The target is a cysteine proteinase inhibitor from a flowering plant. Its binding site spans a patch of strands, with neighbouring loops and helical segments.

Target sequence: MAEEEQDQQPSMPLAGGVFDAPAGSENDLRTIELARFAVAEHNSKANAKVEFERLVKVRQQVVGGFMHYLTMEVKEGGVKKLYEAQVWERAWENFKQLQEFNPVEGTA

The starting design is a helical minibinder of 90 residues: QSEEEAREDAEALRKLFTEMYELMVKKGVDPGAAKHFVELASVLVELKLEERVYLEQLLELFKDMRKSSDKEMQKVLDRAIAKIEEILAQ

A model of the two together, with the target as the first chain:
Amino acid sequence: MAEEEQDQQPSMPLAGGVFDAPAGSENDLRTIELARFAVAEHNSKANAKVEFERLVKVRQQVVGGFMHYLTMEVKEGGVKKLYEAQVWERAWENFKQLQEFNPVEGTA
Amino acid sequence: QSEEEAREDAEALRKLFTEMYELMVKKGVDPGAAKHFVELASVLVELKLEERVYLEQLLELFKDMRKSSDKEMQKVLDRAIAKIEEILAQ
Repeated sequence: MAEEEQDQQPSMPLAGGVFDAPAGSENDLRTIELARFAVAEHNSKANAKVEFERLVKVRQQVVGGFMHYLTMEVKEGGVKKLYEAQVWERAWENFKQLQEFNPVEGTA
Repeated sequence: QSEEEAREDAEALRKLFTEMYELMVKKGVDPGAAKHFVELASVLVELKLEERVYLEQLLELFKDMRKSSDKEMQKVLDRAIAKIEEILAQ
């Protein structure tokens, strides 16, 4: 019946495509602040001791603001690891929130 | 739809983004965050030279931003939205 299909989604995802940050963004102060925020939030939430080292790759996506995809090199337990953080930011509201913080390639 | 027209449109939008920056800071948004936001919006404008989808993303962003903005920002956003819609109608 038509009522069961009223919530039919569009064929395209609601989010826009992911795009690369400008050259040099891995050294940009604001972008690094977002990465440090992600590490601090992860450490607090997961009771972890991840240490931020450097950004490796930065991309964004428009999703009710910007979703920042931050690939970073970290130290955890003295071991160098690669993580990706997803930070949702609505800058005009002074809002940011860590959405995901996961190892790249399944290492943990 | 000439490259000159595209450049003029991009410049008009960047001037509006300067107004957005100033209003964000006036309202208490961190200046670094405000600057970064308008820089990313400018990247989406520049990517239009490659694909229209980036302007469509920017349009959605500004429409959402409008929902939680004060009246001064809404006026600037309405002008930016109208300009983007004009460009997309070409």

The site offers the aromatic side chains of target F19, F66 and W92, a glycine-rich loop at G64 and G65, and charged groups including R30 and R90. The binder meets it mainly with its second and third helices. Nothing here is measured in a lab: structures and outcomes alike are computer predictions. Each round makes replacements in the binder and is compared with the baseline, the best design up to that point.

Is the A33L+D64H variant a stronger or weaker binder than the baseline? Neither: it is predicted to be about on par, so the starting design stays. In the second helix, A33 rests against target R30, whereas leucine only grazes target E89, A91 and N94. In the third, D64 trades its salt bridge with target R90 for histidine packing against target G64 and W92. Binder G28 also loses a backbone hydrogen bond to target N94. The new packing may offset these losses.

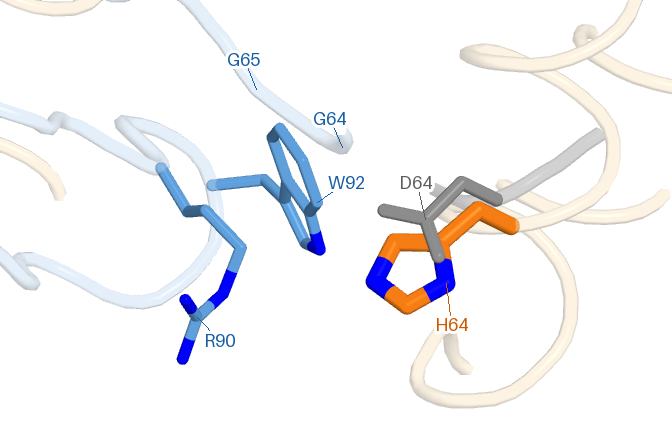
D64H beside target G64, R90 and W92, with the old side chain gray, the new one orange and target residues blue. Throughout, dashed lines are the polar contacts of just the one model drawn; only those that persist from model to model count as bonds in the text.

How would you characterise the effect of V29S+G32W+A41N+S68K? It is very unfavourable for predicted binding, and is dropped. In the baseline, loop residue V29 leans on target W92, and third-helix S68 hydrogen-bonds to target W92 and E93. Binder G32 and A41 only skim the surface. The variant cannot be placed reliably, so disruption around target W92 is only a plausible explanation.

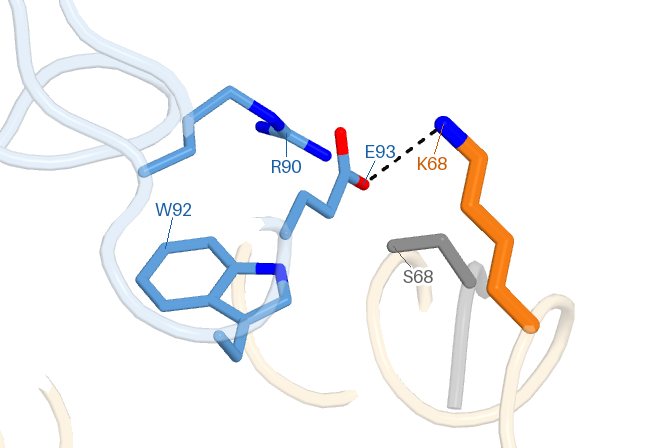
S68K with target R90, W92 and E93.

Which word fits the binding of V43I+D64E, stronger or weaker? Neither; the prediction is about equal, and the baseline stands. Isoleucine at second-helix position 43 covers target F19 and P22 as valine does. Glutamate at 64 keeps the salt bridge with target R90 and also meets target G64. Each replacement adds a carbon while preserving the chemistry.

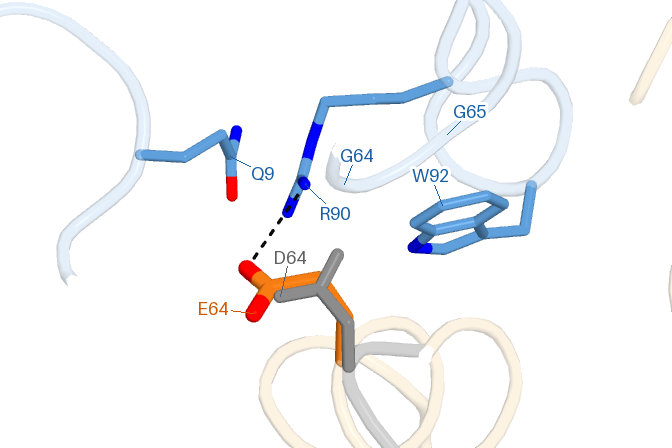
D64E with target G64, G65, R90 and W92.

Suppose F37E+L44M is introduced: is binding predicted to drop? No, it is predicted to stay level, and the pair is not kept. Both sit in the second helix. Glutamate at 37 still lies against target A91 and W92 but loses target F66, while methionine at 44 keeps target F19 and F66 and adds V62. The ring at 37 may be dispensable, or the flexible methionine may compensate for it.

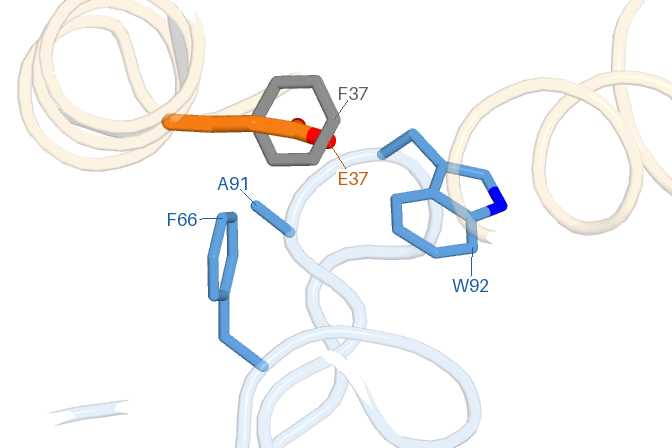
F37E with target F66, A91 and W92.

Does G28T+H36W+E60F+M65E affect how the binder binds? It seems to: predicted binding weakens greatly, and the set is discarded. No dependable arrangement of the complex emerges. Beforehand, binder G28 bonds to target N94, H36 lies against target R30, E60 brushes target L14, and third-helix M65 covers target W92. Putting a charge where methionine meets an aromatic ring could be costly, though any of the four may contribute.

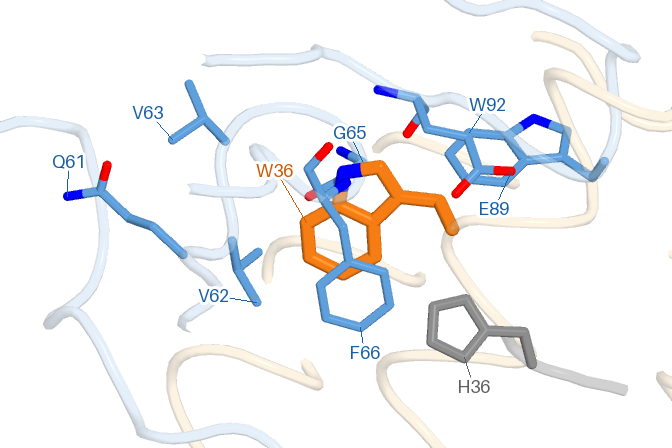
H36W laid onto the baseline's pose, with target V62, F66, E89 and W92.

Does Q57M+L61R make a stronger or weaker binder than the baseline? A far weaker one, by prediction, so it is set aside. In the third helix, Q57 contacts target G16 and V62, and L61 nestles among target V62, G65, F66 and W92. The variant has no trustworthy placement. A long, positive arginine may fit poorly in leucine's space, but this round does not separate it from Q57M.

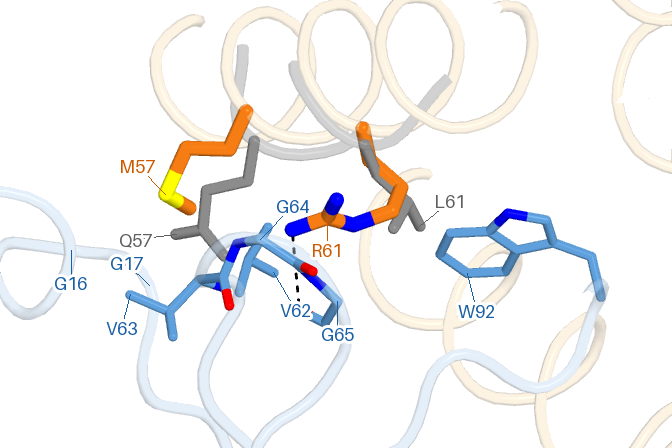
L61R and Q57M with target G16, V62, G65 and W92.

What is the effect of D30G+Y54M on binding? It is neutral in the prediction, and the baseline is unchanged. Both positions lie in binder loops. Glycine at 30 removes a negative charge near target E33, but also loses a backbone hydrogen bond to target N94. Y54 hardly reaches target F19, whereas methionine settles against target G17. These gains and losses may cancel, or each may matter little.

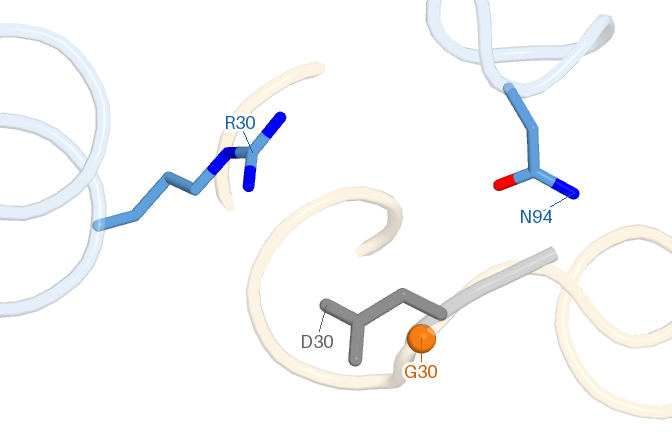
D30G with target R30 and N94.

Would you call the binding of H36E+L40I+D64S+M65R stronger or weaker? Much weaker, as computed, and the set is rejected. It alters the binder's partners for target R30 (position 36), Q60 and F66 (40), R90 (64) and W92 (65), leaving the bound arrangement uncertain. Serine cannot form the old salt bridge, and arginine again brings charge to 65, but the blame cannot be apportioned.

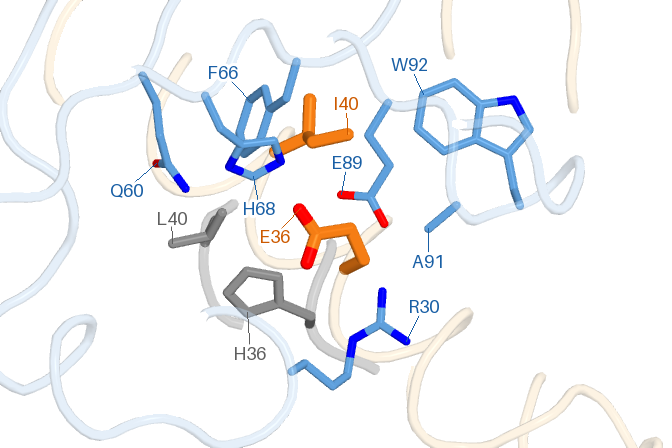
H36E and L40I with target R30, Q60, F66 and H68.

If H36L+Q57I is introduced, is binding predicted to drop? No, it is predicted to rise, and this variant becomes the baseline. Leucine at 36 lies against target R30, as histidine did. Isoleucine at 57 keeps target V62 but leaves G16, and binder L47 loses touch with target F19. The benefit may lie in better matched surfaces, since nonpolar side chains suit both valine and the hydrocarbon stem of arginine. Neither replacement is tested alone.

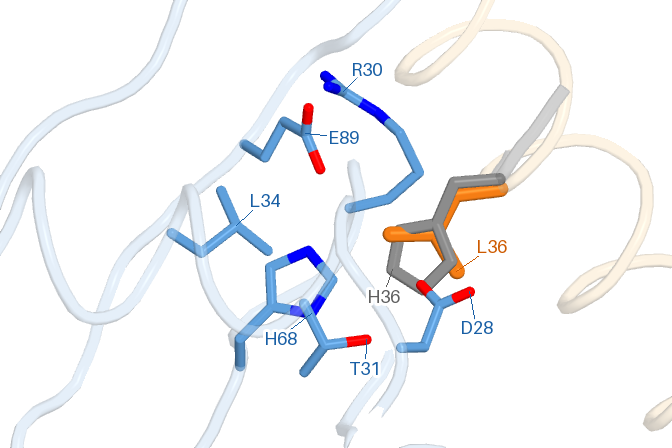
H36L with target R30, T31, L34 and H68.

Can you tell whether V29M+L36F affects binding? It appears to: modelled binding falls sharply, and the pair is dropped. V29 against target W92 and L36 against target R30 both give way to larger side chains, and no convincing complex results. Both positions remain hydrophobic, which suggests that size or shape matters for at least one.

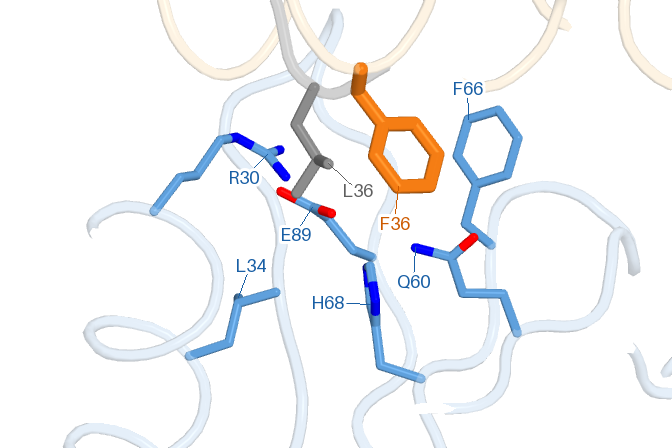
L36F with target R30, L34, F66 and H68.

Is G28L+E50D+D64K+S69Q stronger or weaker than the baseline? It is predicted to be far weaker and is not retained. Binder E50 and S69 have little contact to lose, but G28 bonds to target N94 and D64 pairs with target R90. Lysine could repel that arginine, and leucine could strain a loop shaped by glycine. Without a reliable structure, both ideas remain inferences.

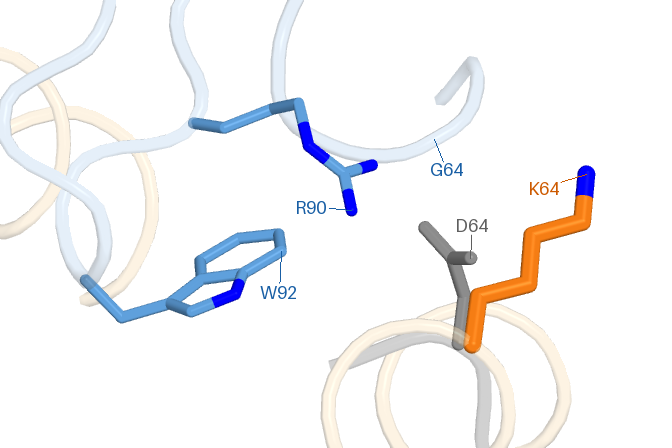
D64K laid onto the baseline's pose, with target G64, R90 and W92.

How would you describe the effect of D30Y+A33E+L36W+E50V? Predicted binding suffers heavily, so the baseline holds. Three of these positions surround target R30: D30 forms a salt bridge with it in this baseline, A33 grazes it, and L36 rests against it. E50 has no lasting contact. The variant's placement is unresolved, but two large rings and a glutamate may overcrowd this corner.

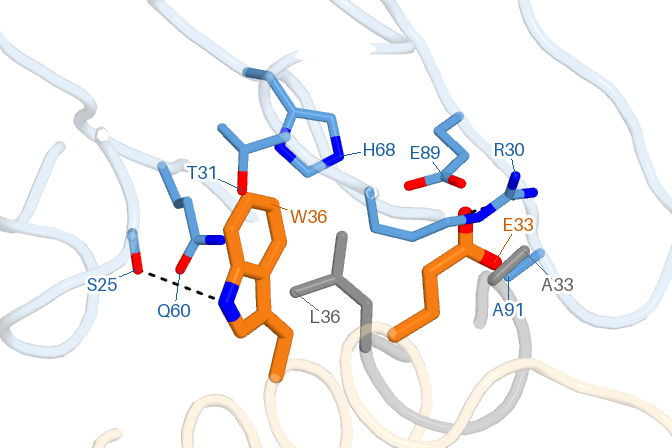
L36W and A33E with target R30, T31, H68 and E89.

Stronger or weaker: which describes L23V+Y54E? Stronger, according to the prediction, and both replacements join the baseline. First-helix position 23 has no steady contact before or after. Loop position 54 goes from none to a light touch on target G16 and G17. Elsewhere, binder M24 gains packing with target A91, L36 with target H68, and I57 with target G16. The improvement may therefore be indirect, through a shift in how the helices sit.

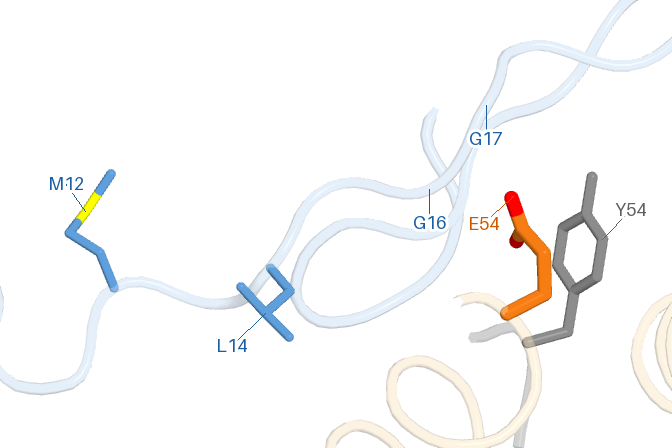
Y54E with target M12, L14, G16 and G17.

With F37W+E54H in place, is binding predicted to drop? Yes, steeply, and the pair is discarded. Tryptophan at 37 meets target F66, A91 and W92 just as phenylalanine does, while histidine at 54 loses the light contact with the target's glycines. The recent M24 contact with target A91 and L36 contact with target H68 disappear, as does the bond from D30 to target N94. The larger ring may push its neighbours away, although E54H could also be responsible.

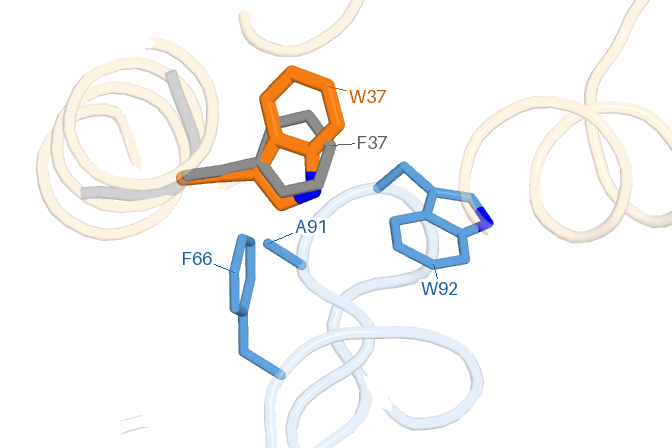
F37W with target F66, A91 and W92.

Does L40I+L61K make a difference to binding? It seems to: computed binding is much weaker, and neither is kept. Second-helix L40 sits against target F19, Q60 and F66, and L61 also touches that F66. The variant finds no well-defined position on the target. Positive charge at 61 and isoleucine at 40 have each appeared in an earlier large loss, so both are suspect.

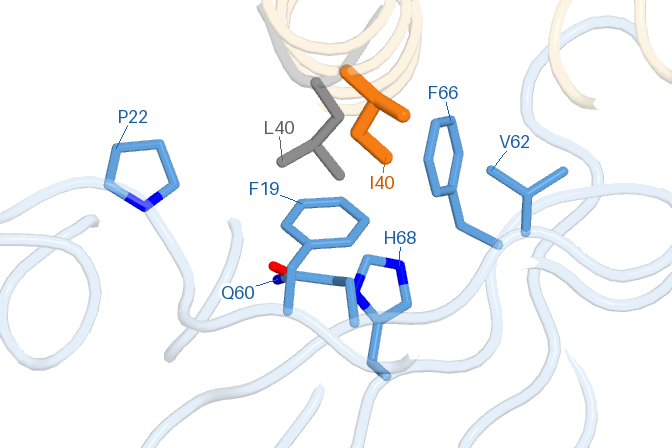
L40I laid onto the baseline's pose, with target F19, P22, Q60 and F66.

Is A41H+S42N+K48W+L61D a stronger or weaker binder than the baseline? It is predicted to be stronger, and all four are carried forward. Aspartate at 61 gives up packing with target F66 and W92, keeps V62, and hydrogen-bonds to the backbone of target G64 and G65. A short carboxylate suits a glycine loop because it can accept bonds from exposed backbone NH groups, which lysine and arginine side chains cannot. In the second helix, H41 makes fuller contact with target F66 than alanine did, while positions 42 and 48 have no steady partner. The gain comes despite binder G28 and D30 losing their bonds to target N94, and D30 its salt bridge with target R30. L61D and A41H are the likely contributors, though neither is isolated.

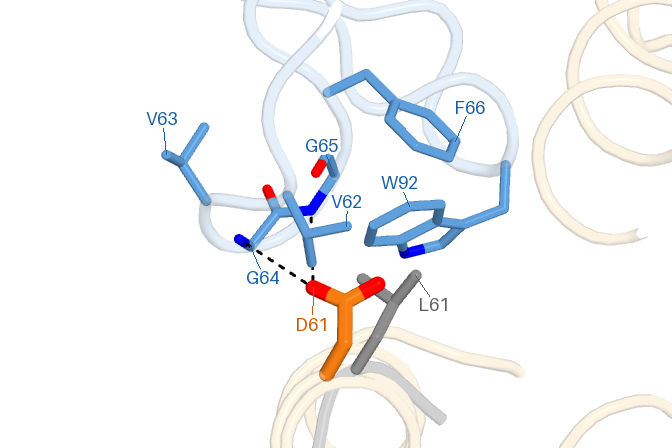
L61D with target V62, G64, G65, F66 and W92.

What effect does M65W+S68L have? An unfavourable one: predicted binding declines, and the baseline stays. Tryptophan at 65 still contacts target W92. Leucine at 68 stays against target E93 but cannot reproduce serine's hydrogen bonds to target R90, W92 and E93. Binder D64 loses its salt bridge, and I57 and D61 lose some packing. G28 and D30 regain their polar contacts, apparently without making up for the losses along the third helix.

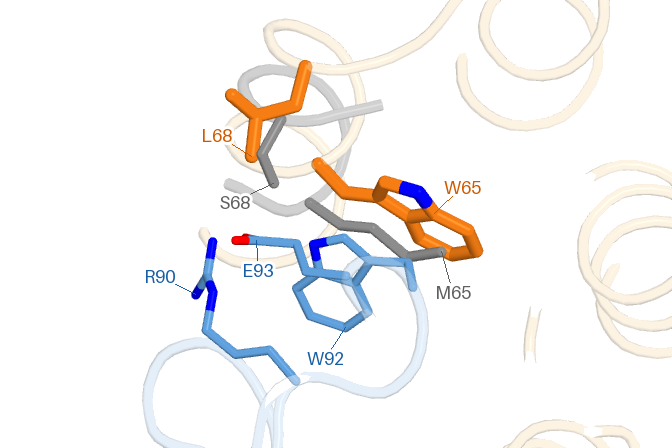
S68L and M65W with target R90, W92 and E93.

Which word suits L40F+V43I+L47V+M65Q, stronger or weaker? Weaker, by a large predicted margin, and the set is left behind. Binder L40, V43 and L47 together cover target F19, P22, Q60 and F66, while M65 covers target W92. No credible bound arrangement remains to inspect. Since V43I was tolerated earlier, extra bulk at 40, shorter reach at 47 or polarity at 65 seem likelier causes.

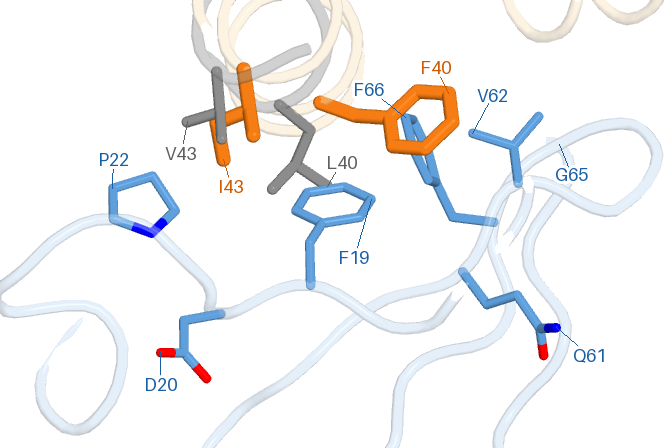
L40F and V43I laid onto the baseline's pose, with target F19, P22, V62 and F66.

The best design carries L23V+H36L+A41H+S42N+K48W+Y54E+Q57I+L61D and is predicted to bind far better than the start, with a confidently modelled interface.

Final sequence: QSEEEAREDAEALRKLFTEMYEVMVKKGVDPGAAKLFVELHNVLVELWLEERVELEILLEDFKDMRKSSDKEMQKVLDRAIAKIEEILAQ

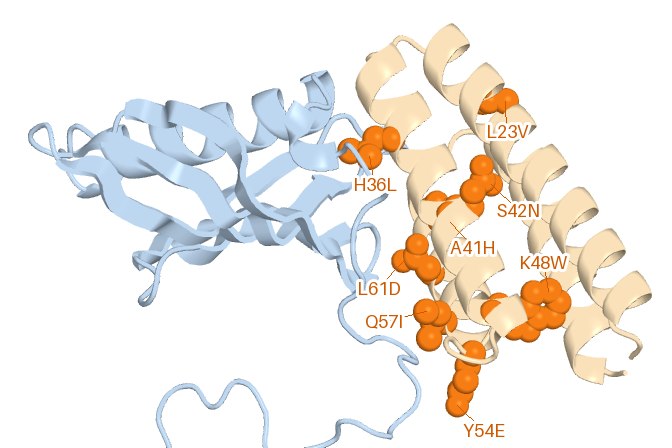
The whole final complex, with the target pale blue, the binder pale orange and side chains that differ from the start as orange spheres.

For this target, the predictions favour a largely nonpolar second helix with moderately sized side chains. Leucine at 36 meets target R30, and binder L40, V43, L44 and L47 cover the patch around target F19, P22 and F66, joined by H41. Binder M24, V29, F37 and M65 gather around target W92. Along the third helix, they favour isoleucine at 57 against target V62, aspartate at 61 for the backbone of target G64 and G65, and a small hydrogen-bonding serine at 68. An acid at 64 pairs with target R90, though histidine there is tolerated, as is glutamate at 37 alongside L44M.

The predictions disfavour variants with positive charge at 61, lysine at 64, phenylalanine or tryptophan at 36, or tryptophan at 37. Every variant that replaces binder V29, L40, M65 or S68 also fares worse. Because replacements always come in groups, these are patterns and not isolated effects, but they point towards preserving the close fit around the target's aromatic rings and placing short polar groups where the target offers them partners.